Minibinder substitutions against a Mesorhizobium HEAT repeat protein

The target was a HEAT repeat domain-containing protein from Mesorhizobium, possibly just one domain of it. Its site combined an exposed strand edge and adjoining loop with helices bearing aromatic, polar and charged side chains.

Target sequence: MGKPLFAMTDLFEAMRLSAEDSETAHLFFSEGGKILLPLGKSTNAMTGPEMLQRLMSPSDDDNGALANDFLSELGKTVPLESLRLLLISGNARTRATGAFLATFQNQNISSMVGELAALLADDNPRTRFDAVESILRCSTRGDGDYLAQALFALADEHEGVRMGAIQFVRFAKDWQLKFARQRAASLRPGTPFSSIAEISGQWRDDASGAIRAMLDHAEPVVRRYGLGLAGRARLVVVDAYIEWAQTSADPEISKLATDCLEHNQISQHAVWHSSLPAAARPRPDRKRARR

Starting minibinder, 84 residues: MNMKPLTLESAYSYDPRERYAFKVALQAAYQVIKKGGKKETRFFLRIKDGDDDIIYVLVEAREKDGMLEAQIYEITKEEEEELQ

Backbone model:
């Protein structure tokens, strides 16, 4: 069973600490899709402020479960603003926990988008990944510079962070992606981000042309953006554009496209496909057999 | 009814929407059972994903022998209406 490079494994590793009983884990996977998770010991004796203090000064790695319990206290017995303290901490583990907790939030932490953007430069690639994901959910229309910084993660040294940036492109709202693209080109002229903006303008009325031009581009950053665009297509033939990406000579692109198709292939694809007339589907540029 | 199960694999998904729906739904089940002291629960969630996107989820969970036992399904808005 293959694992992604990194995803939400820390959440499950924290929850799995109580579920490392092999019999429980076996039942978890084999019982008709039911999730079995040990509840573990009560933390009712520890107050929200005590949990926060423990997270701010981590000493041993028992904090996966603590972070989960703290989520129920955040915004209740502990002010939501306390999350900011985790994000700006000098302690790398604390910042990683803060970024992780931010991925559970939404627009309620929009005031913290600047602190999240600072984490895009963090030494820990998991923290950078969680920052990209959090910015996607919490940004507002005034955050063009921070959206551009998230888009710069298409050039990140870590494969997992680049994957997160590709999914940022895929799942950003149209206004988020437009602001990110325009500001990125402005902040880094003469880079592949300039090419992304130029191609987007050239093909503004032809999504398939834009996707093909980017997937075939010489610069890997542009190809990664193109894969994100392939995933964005609002028509049922989203998989057809991702299938173009499978044929890419760039092994990162073809592997990620294959993983995406394998993950998303079943009932969602069939239901989505049956709800659109064939005439509304985009056409690939390459010659393909058609029914 | 074509409800999509969210399972342990969803936590490892490359799809941030699927990861988010799964982890938020599981955390909600965890809070109701462990922190709320409920023996069992069944509820719908409407999870805001960004500014204006909503993910609809059905959660069924219970406490059994010190375990949280949960089944989580991503559903459509239409399915939520039908299941209520």
């Amino acid at each position: 069973m293959g694992k992604p490079l990194f995803a939400m494994t820390d959440l499950f590793e924290a929850m799995r600490l109580s579920a490392e009983d092999s019999e429980t884990a076996h039942l978890f996977f084999s019982e008709g899709g039911k999730i079995l998770l040990p509840l573990g010991k009560s933390t009712n004796a520890m107050t929200g402020p005590e949990m926060l203090q423990r997270l701010m000064s981590p000493s041993d790695d028992d904090n996966g479960a603590l972070a989960n319990d703290f989520l129920s206290e955040l915004g209740k017995t502990v002010p939501l603003e306390s999350l900011r303290l985790l994000l700006i901490s000098g302690n790398a583990r604390t910042r990683a926990t803060g970024a992780f907790l931010a991925t559970f939030q939404n627009q309620n932490i929009s005031s913290m988008v600047g602190e999240l953007a600072a984490l895009l430069a963090d030494d820990n690639p998991r923290t950078r990944f969680d920052a990209v994901e959090s910015i996607l959910r919490c940004s507002t229309r005034g955050d063009g510079d921070y959206l551009a910084q998230a888009l710069f993660a298409l050039a990140d040294e870590h494969e997992g962070v680049r994957m997160g940036a590709i999914q940022f492109v895929r799942f950003a709202k149209d206004w988020q992606l437009k602001f990110a693209r325009q500001r990125a080109a402005s902040l880094r002229p003469g880079t592949p981000f300039s090419s992304i903006a130029e191609i987007s303008g050239q093909w503004r009325d032809d999504a398939s042309g834009a996707i093909r031009a980017m997937l075939d581009h010489a610069e890997p950053v542009v190809r990664r953006y193109g894969l994100g665009l392939a995933g964005r297509a609002r028509l049922v033939v989203v998989d057809a554009y991702i299938e173009w990406a499978q044929t890419s000579a760039d092994p990162e692109i073809s592997k990620l496209a294959t993983d995406c198709l394998e993950h998303n292939q079943i009932s969602q694809h069939a239901v989505w496909h049956s709800s659109l007339p064939a005439a509304a589907r985009p056409r690939p540029d390459r010659k393909r057999a058609r029914r | 009814m074509n409800m999509k199960p969210l399972t342990l694999e969803s936590a490892y998904s490359y799809d941030p929407r699927e990861r988010y729906a799964f982890k938020v739904a599981l955390q909600a089940a965890y809070q109701v059972i462990k922190k709320g002291g409920k023996k069992e629960t069944r509820f719908f969630l409407r999870i805001k994903d960004g500014d204006d996107d909503i993910i609809y989820v059905l959660v069924e969970a219970r406490e059994k022998d010190g375990m949280l036992e949960a089944q989580i399904y991503e559903i459509t808005k239409e399915e939520e209406e039908e299941l209520q």

The binder's second helix lay across target Asp69, Phe104 and Arg137, while its third strand paired with the target backbone from Ile35 to Leu39. Every structure and outcome here was computed, and none was measured at the bench. Each design was made from the running best and compared with it.

Design 1. With P5Q and D51E, both in loops, predicted binding was improved. Binder Pro5 had no stable partner, whereas Gln5 hydrogen-bonded to the backbone of target Gly32 and Gly33. Binder position 51 stayed peripheral. The pose shifted, and binder Arg19 gained a hydrogen bond to target Gln167. The new bonds may explain the gain, though neither substitution was tested alone. Both were carried forward.

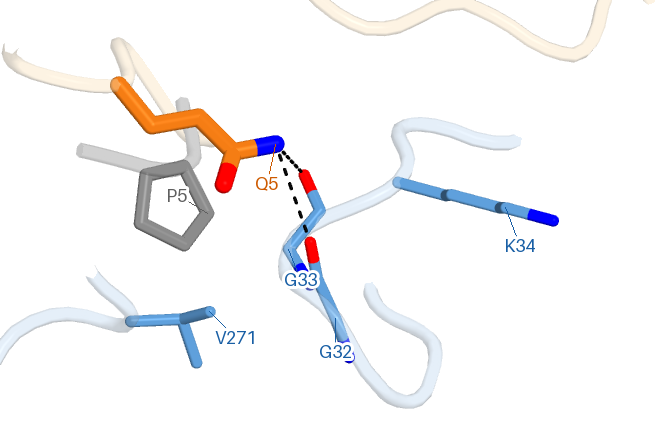
P5Q beside target Gly32, Gly33 and Lys34, with the old side chain gray, the new one orange and target residues blue. These views use one predicted model apiece and draw its polar contacts as dashes; the text counts only contacts that most of the models share.

Design 2. L68W, in the third strand, was predicted to be very harmful. Binder Leu68 had paired its backbone with target Leu37 and nestled against Leu37 and Leu39. The variant could not be placed reliably, so crowding of the strand pairing by the larger indole was only an inference.

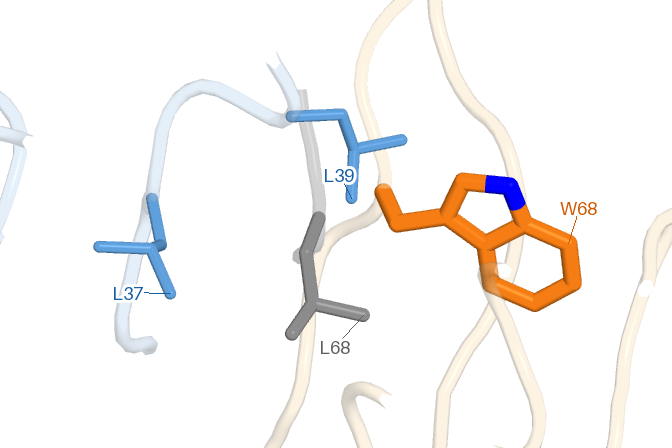
L68W laid onto the earlier design's pose, with target Leu37 and Leu39.

Design 3. E18S and Y20E, in the second helix, greatly reduced predicted binding. Binder Glu18 had only grazed the target, but Tyr20 had rested against target Phe104, Gln105 and Arg137. No dependable pose emerged. Replacing that ring with a carboxylate was the likelier cause, although the two effects were not separated.

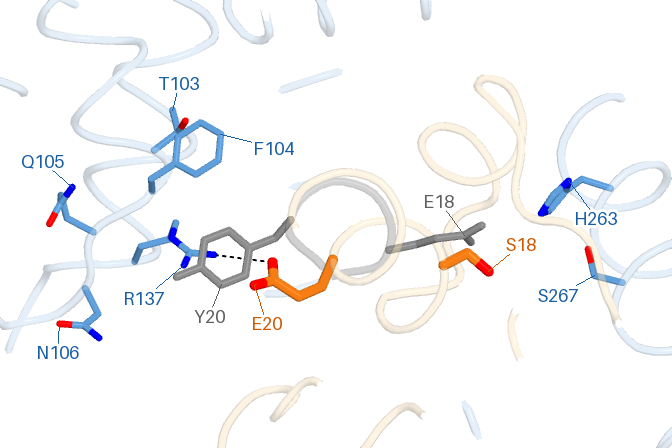
Y20E and E18S with target Phe104, Gln105, Arg137, His263 and Ser267.

Design 4. Predicted binding was much reduced by E51S in a loop and L83H in the last helix. Neither position engaged the target appreciably before or after, so their own contacts did not explain the result. In the shifted pose, losses included the salt bridge from binder Asp49 to target Arg137 and the hydrogen bond from binder Arg19 to target Gln167.

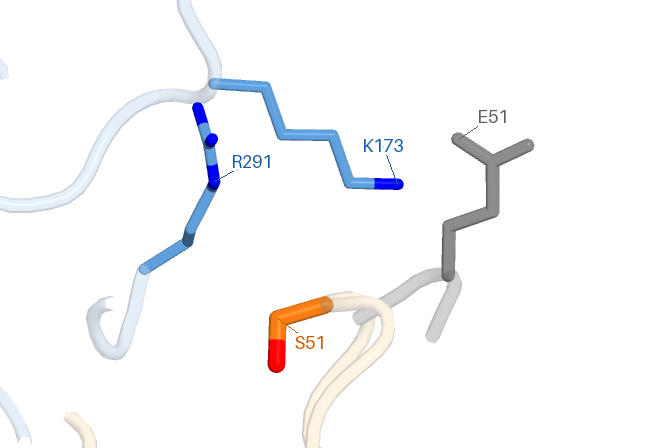
E51S near target Lys173 and Arg291, with the earlier binder laid onto the variant's pose.

Design 5. Y30K with K34H, in the second helix, was predicted to be very harmful. Binder Tyr30 had touched target Leu39 and Asn68 while hydrogen-bonding to Asp69; Lys30 offered only a salt bridge to that aspartate. Binder His34 stayed against target Leu39 and bonded to the Gly40 backbone, but lacked the former lysine's bridge to Asp69. Relocating the positive charge apparently could not replace the original mix of packing and polar bonds.

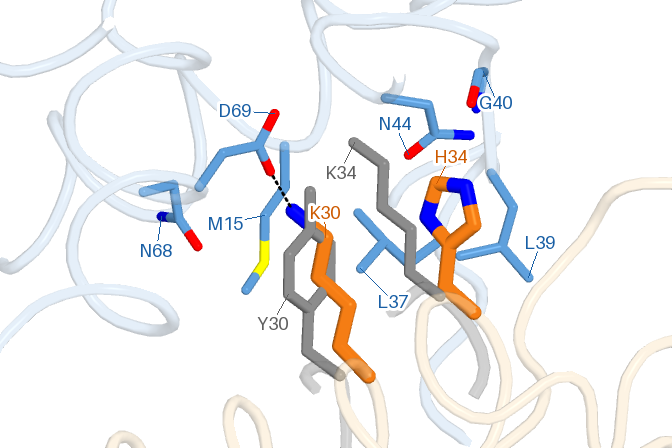
Y30K and K34H with target Leu39, Gly40, Asn68 and Asp69.

Design 6. Q31D, in the second helix, improved predicted binding. Binder Gln31 had simply leaned on target Ser72, and Asp31 kept that contact while adding a hydrogen bond. The short carboxylate side chain probably suited the serine hydroxyl well. This isolated substitution joined the running best.

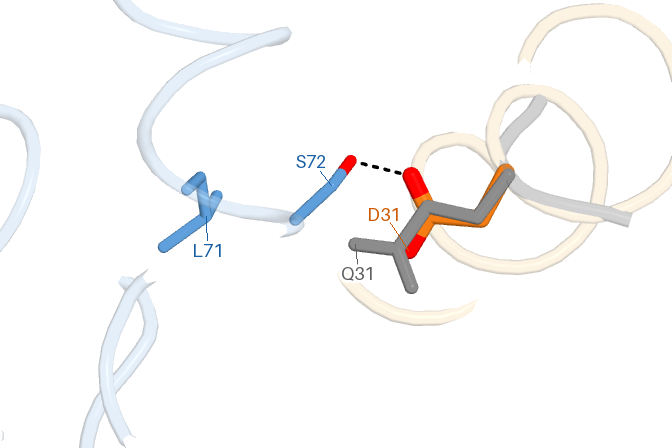
Q31D beside target Leu71 and Ser72.

Design 7. The loop substitutions Q5N and S13D sharply reduced predicted binding. Binder Asn5, one methylene shorter than glutamine, lost the hydrogen bond to target Gly33. Binder Asp13 exchanged serine's hydrogen bond to target His263 for a salt bridge to Arg170. As the pose shifted, binder Tyr14 left target Met163 and Asp259. These losses seemingly outweighed the new charge pair.

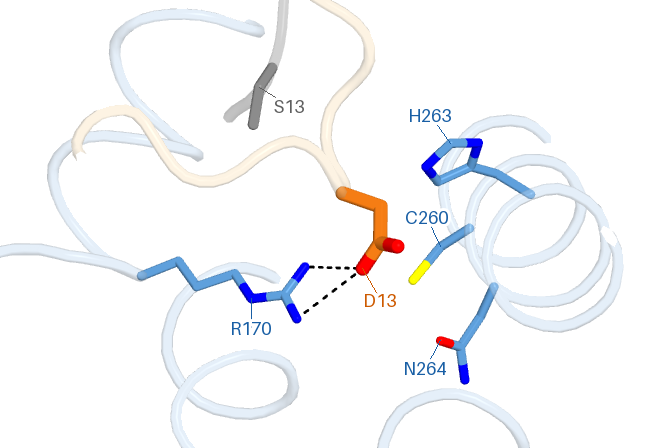
S13D near target Arg170, Cys260 and His263, with the earlier binder laid onto the variant's pose.

Design 8. K4W and P16T together were predicted to be very harmful. Binder Lys4, in the opening loop, had lain against target Ser267 and His269, but Trp4 met Phe100 and Arg126 in a different pose. At the start of the second helix, binder Thr16 added a hydrogen bond to target Arg137 but lost proline's contact with Phe171. Either substitution could have driven the rearrangement.

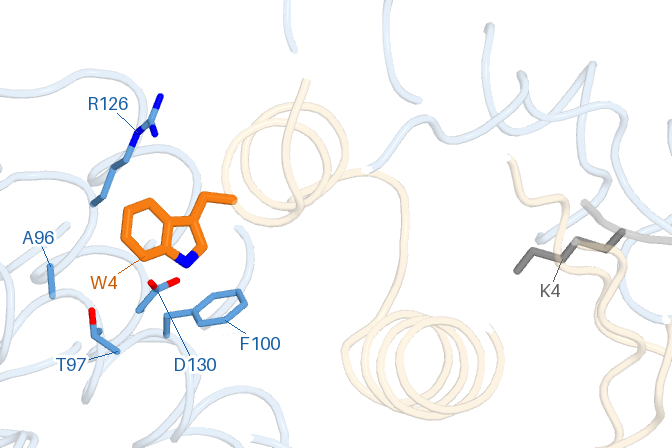
K4W near target Phe100 and Arg126, with the earlier binder laid onto the variant's pose.

Design 9. With D15L in a loop and V24L in the second helix, predicted binding was greatly reduced. Binder Leu15 kept the contact with target Phe171 and added His263, while binder Leu24 pressed on target Phe104, which valine had only brushed. The pose moved, however, breaking hydrogen bonds to target Asp259 and Asn106. The extra hydrophobic bulk may have unseated the binder.

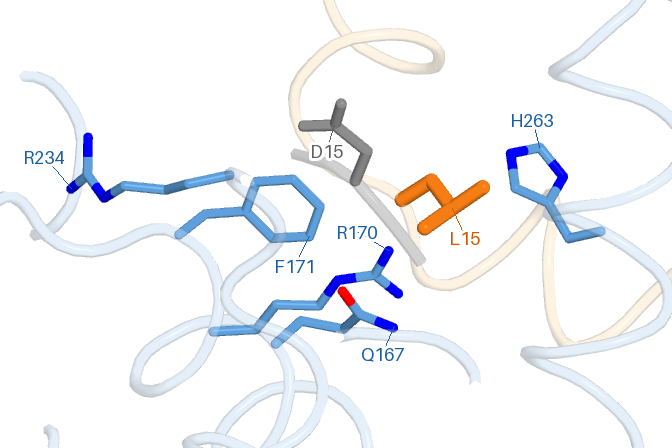
D15L with target Gln167, Arg170, Phe171 and His263.

Design 10. Y14Q with Y20F was predicted to be helpful. Binder loop position 14 traded contacts with target Met163, Gln167 and Asp259 for Cys260 and His263. In the second helix, binder Phe20 retained tyrosine's packing against target Phe104, Gln105 and Arg137 without its hydrogen bond, suggesting that the hydroxyl was dispensable. The contacts did not clearly explain the gain. Both substitutions entered the running best.

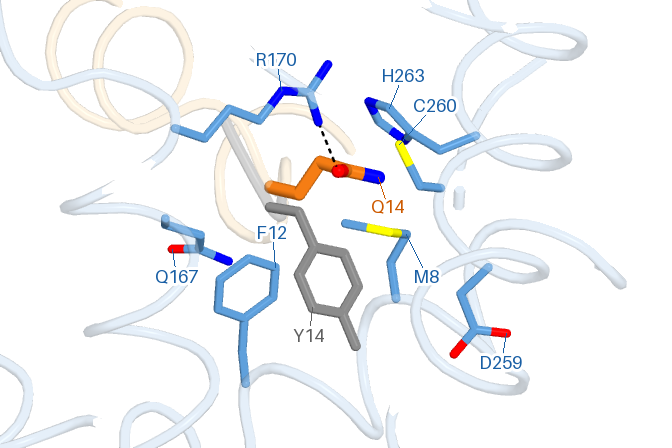
Y14Q with target Gln167, Asp259, Cys260 and His263.

Design 11. Predicted binding was reduced by D31K and K34M, both in the second helix. Binder Lys31 touched target Ser72 without aspartate's hydrogen bond. Binder Met34 still lay against target Leu39 but, lacking an amino group, gave up the salt bridge to Asp69 and the bonds to the Leu39 and Lys41 backbone. Packing alone seemed a poor replacement for these polar contacts.

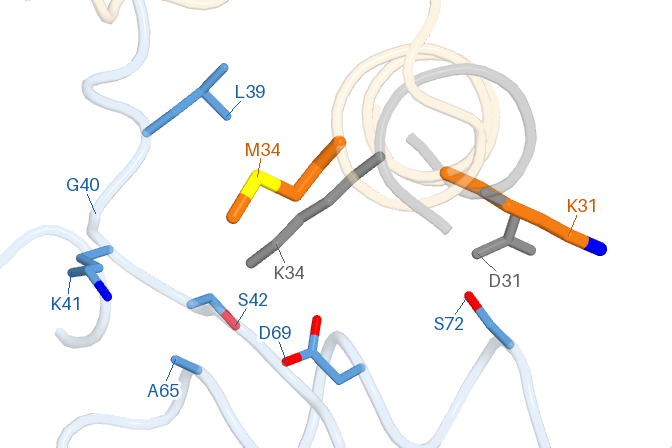
K34M and D31K with target Leu39, Lys41, Asp69 and Ser72.

Design 12. V24P and K35V, in the same helix, severely reduced predicted binding. Binder Val24 had scarcely met target Phe104, while binder Lys35 had touched target Ser72 and formed a salt bridge with Glu73. The variant had no trustworthy pose. A mid-helix proline could have distorted the backbone, and valine could not supply the charge.

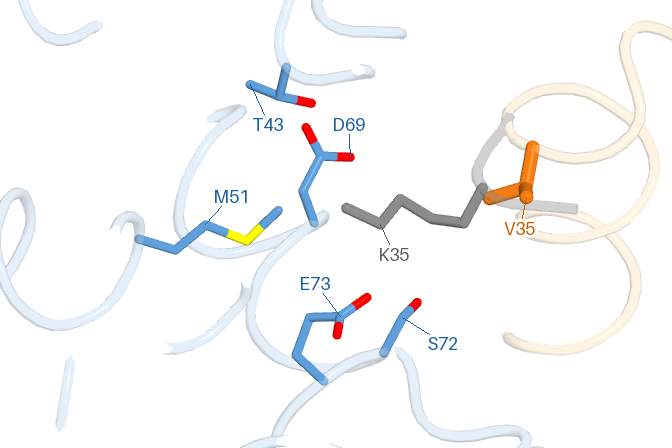
K35V beside target Asp69, Ser72 and Glu73.

Design 13. The second-helix pair F20W and L26I was predicted to be very harmful. Binder Trp20 only skimmed target Phe104, losing phenylalanine's broader fit, and binder Ile26 loosened leucine's contact with target Ile35. The pose shifted, costing binder Pro16 its backbone bond to target Arg137. Shape probably mattered at one or both positions, since both stayed hydrophobic.

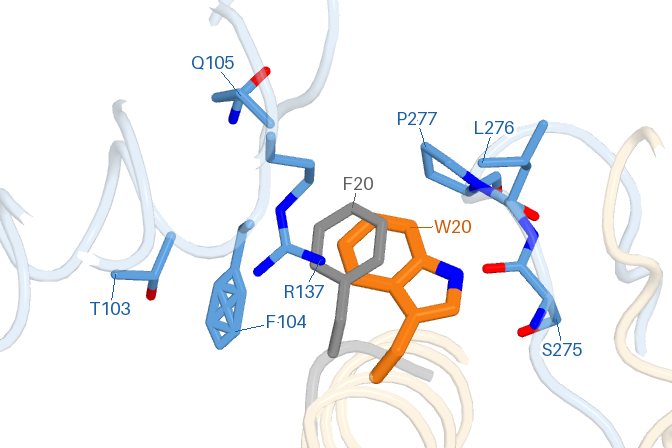
F20W with target Phe104, Gln105 and Arg137.

Design 14. R19K, in the second helix, reduced predicted binding. Binder Lys19 kept the salt bridge to target Glu133 but lost the hydrogen bond to Gln167. In the shifted pose, binder Lys23 also lost its bridge to target Glu133, and binder Gln27 its bond to target Ser72. Arginine's broad guanidinium group likely held two partners where lysine managed one.

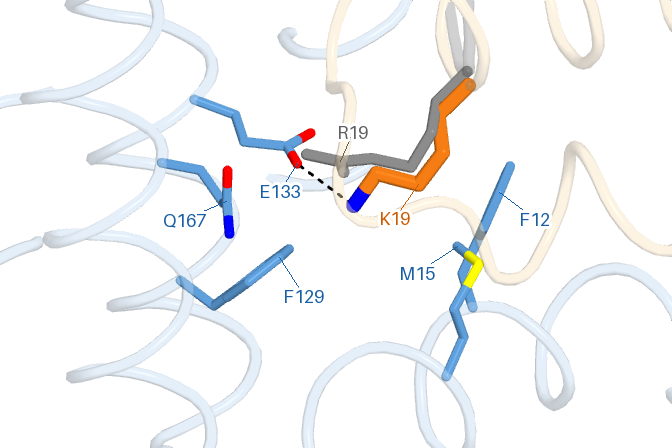
R19K with target Phe129, Glu133 and Gln167.

Design 10 was the best overall. It carried P5Q, Y14Q, Y20F, Q31D and D51E, and its predicted binding was greatly improved over the start, with a confidently modelled interface.

Final sequence: MNMKQLTLESAYSQDPRERFAFKVALQAAYDVIKKGGKKETRFFLRIKDGEDDIIYVLVEAREKDGMLEAQIYEITKEEEEELQ

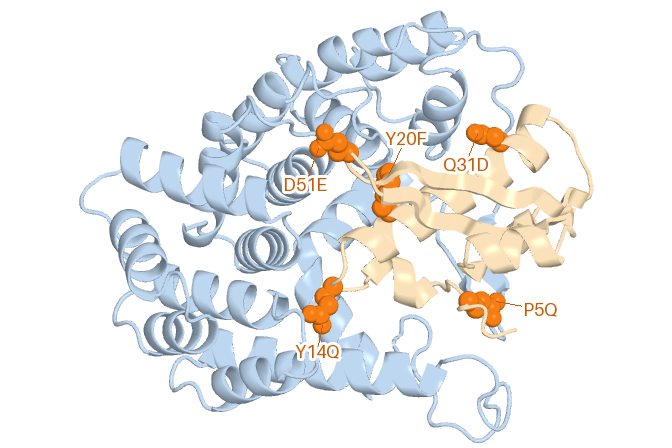
The whole final complex, with the target pale blue, the binder pale orange and side chains differing from the start as orange spheres.

The predictions favored a binder whose second helix matched the target's mixed chemistry. The clearest preferences, from single substitutions, were arginine at binder position 19 to link target Glu133 and Gln167, aspartate at 31 for target Ser72, and leucine over tryptophan at 68 in the paired strand. Less certainly, combined substitutions favored binder glutamines at 5 and 14, a phenyl-sized ring at 20 against target Phe104, tyrosine at 30 and lysine at 34 around target Leu39 and Asp69, and lysine at 35 for target Glu73.

The predictions disfavored designs with tryptophan at binder positions 4, 20 or 68, proline in the middle of the second helix, or leucines at 15 and 24 together. New local contacts did not ensure better predicted binding, particularly when established hydrogen bonds and salt bridges were lost elsewhere.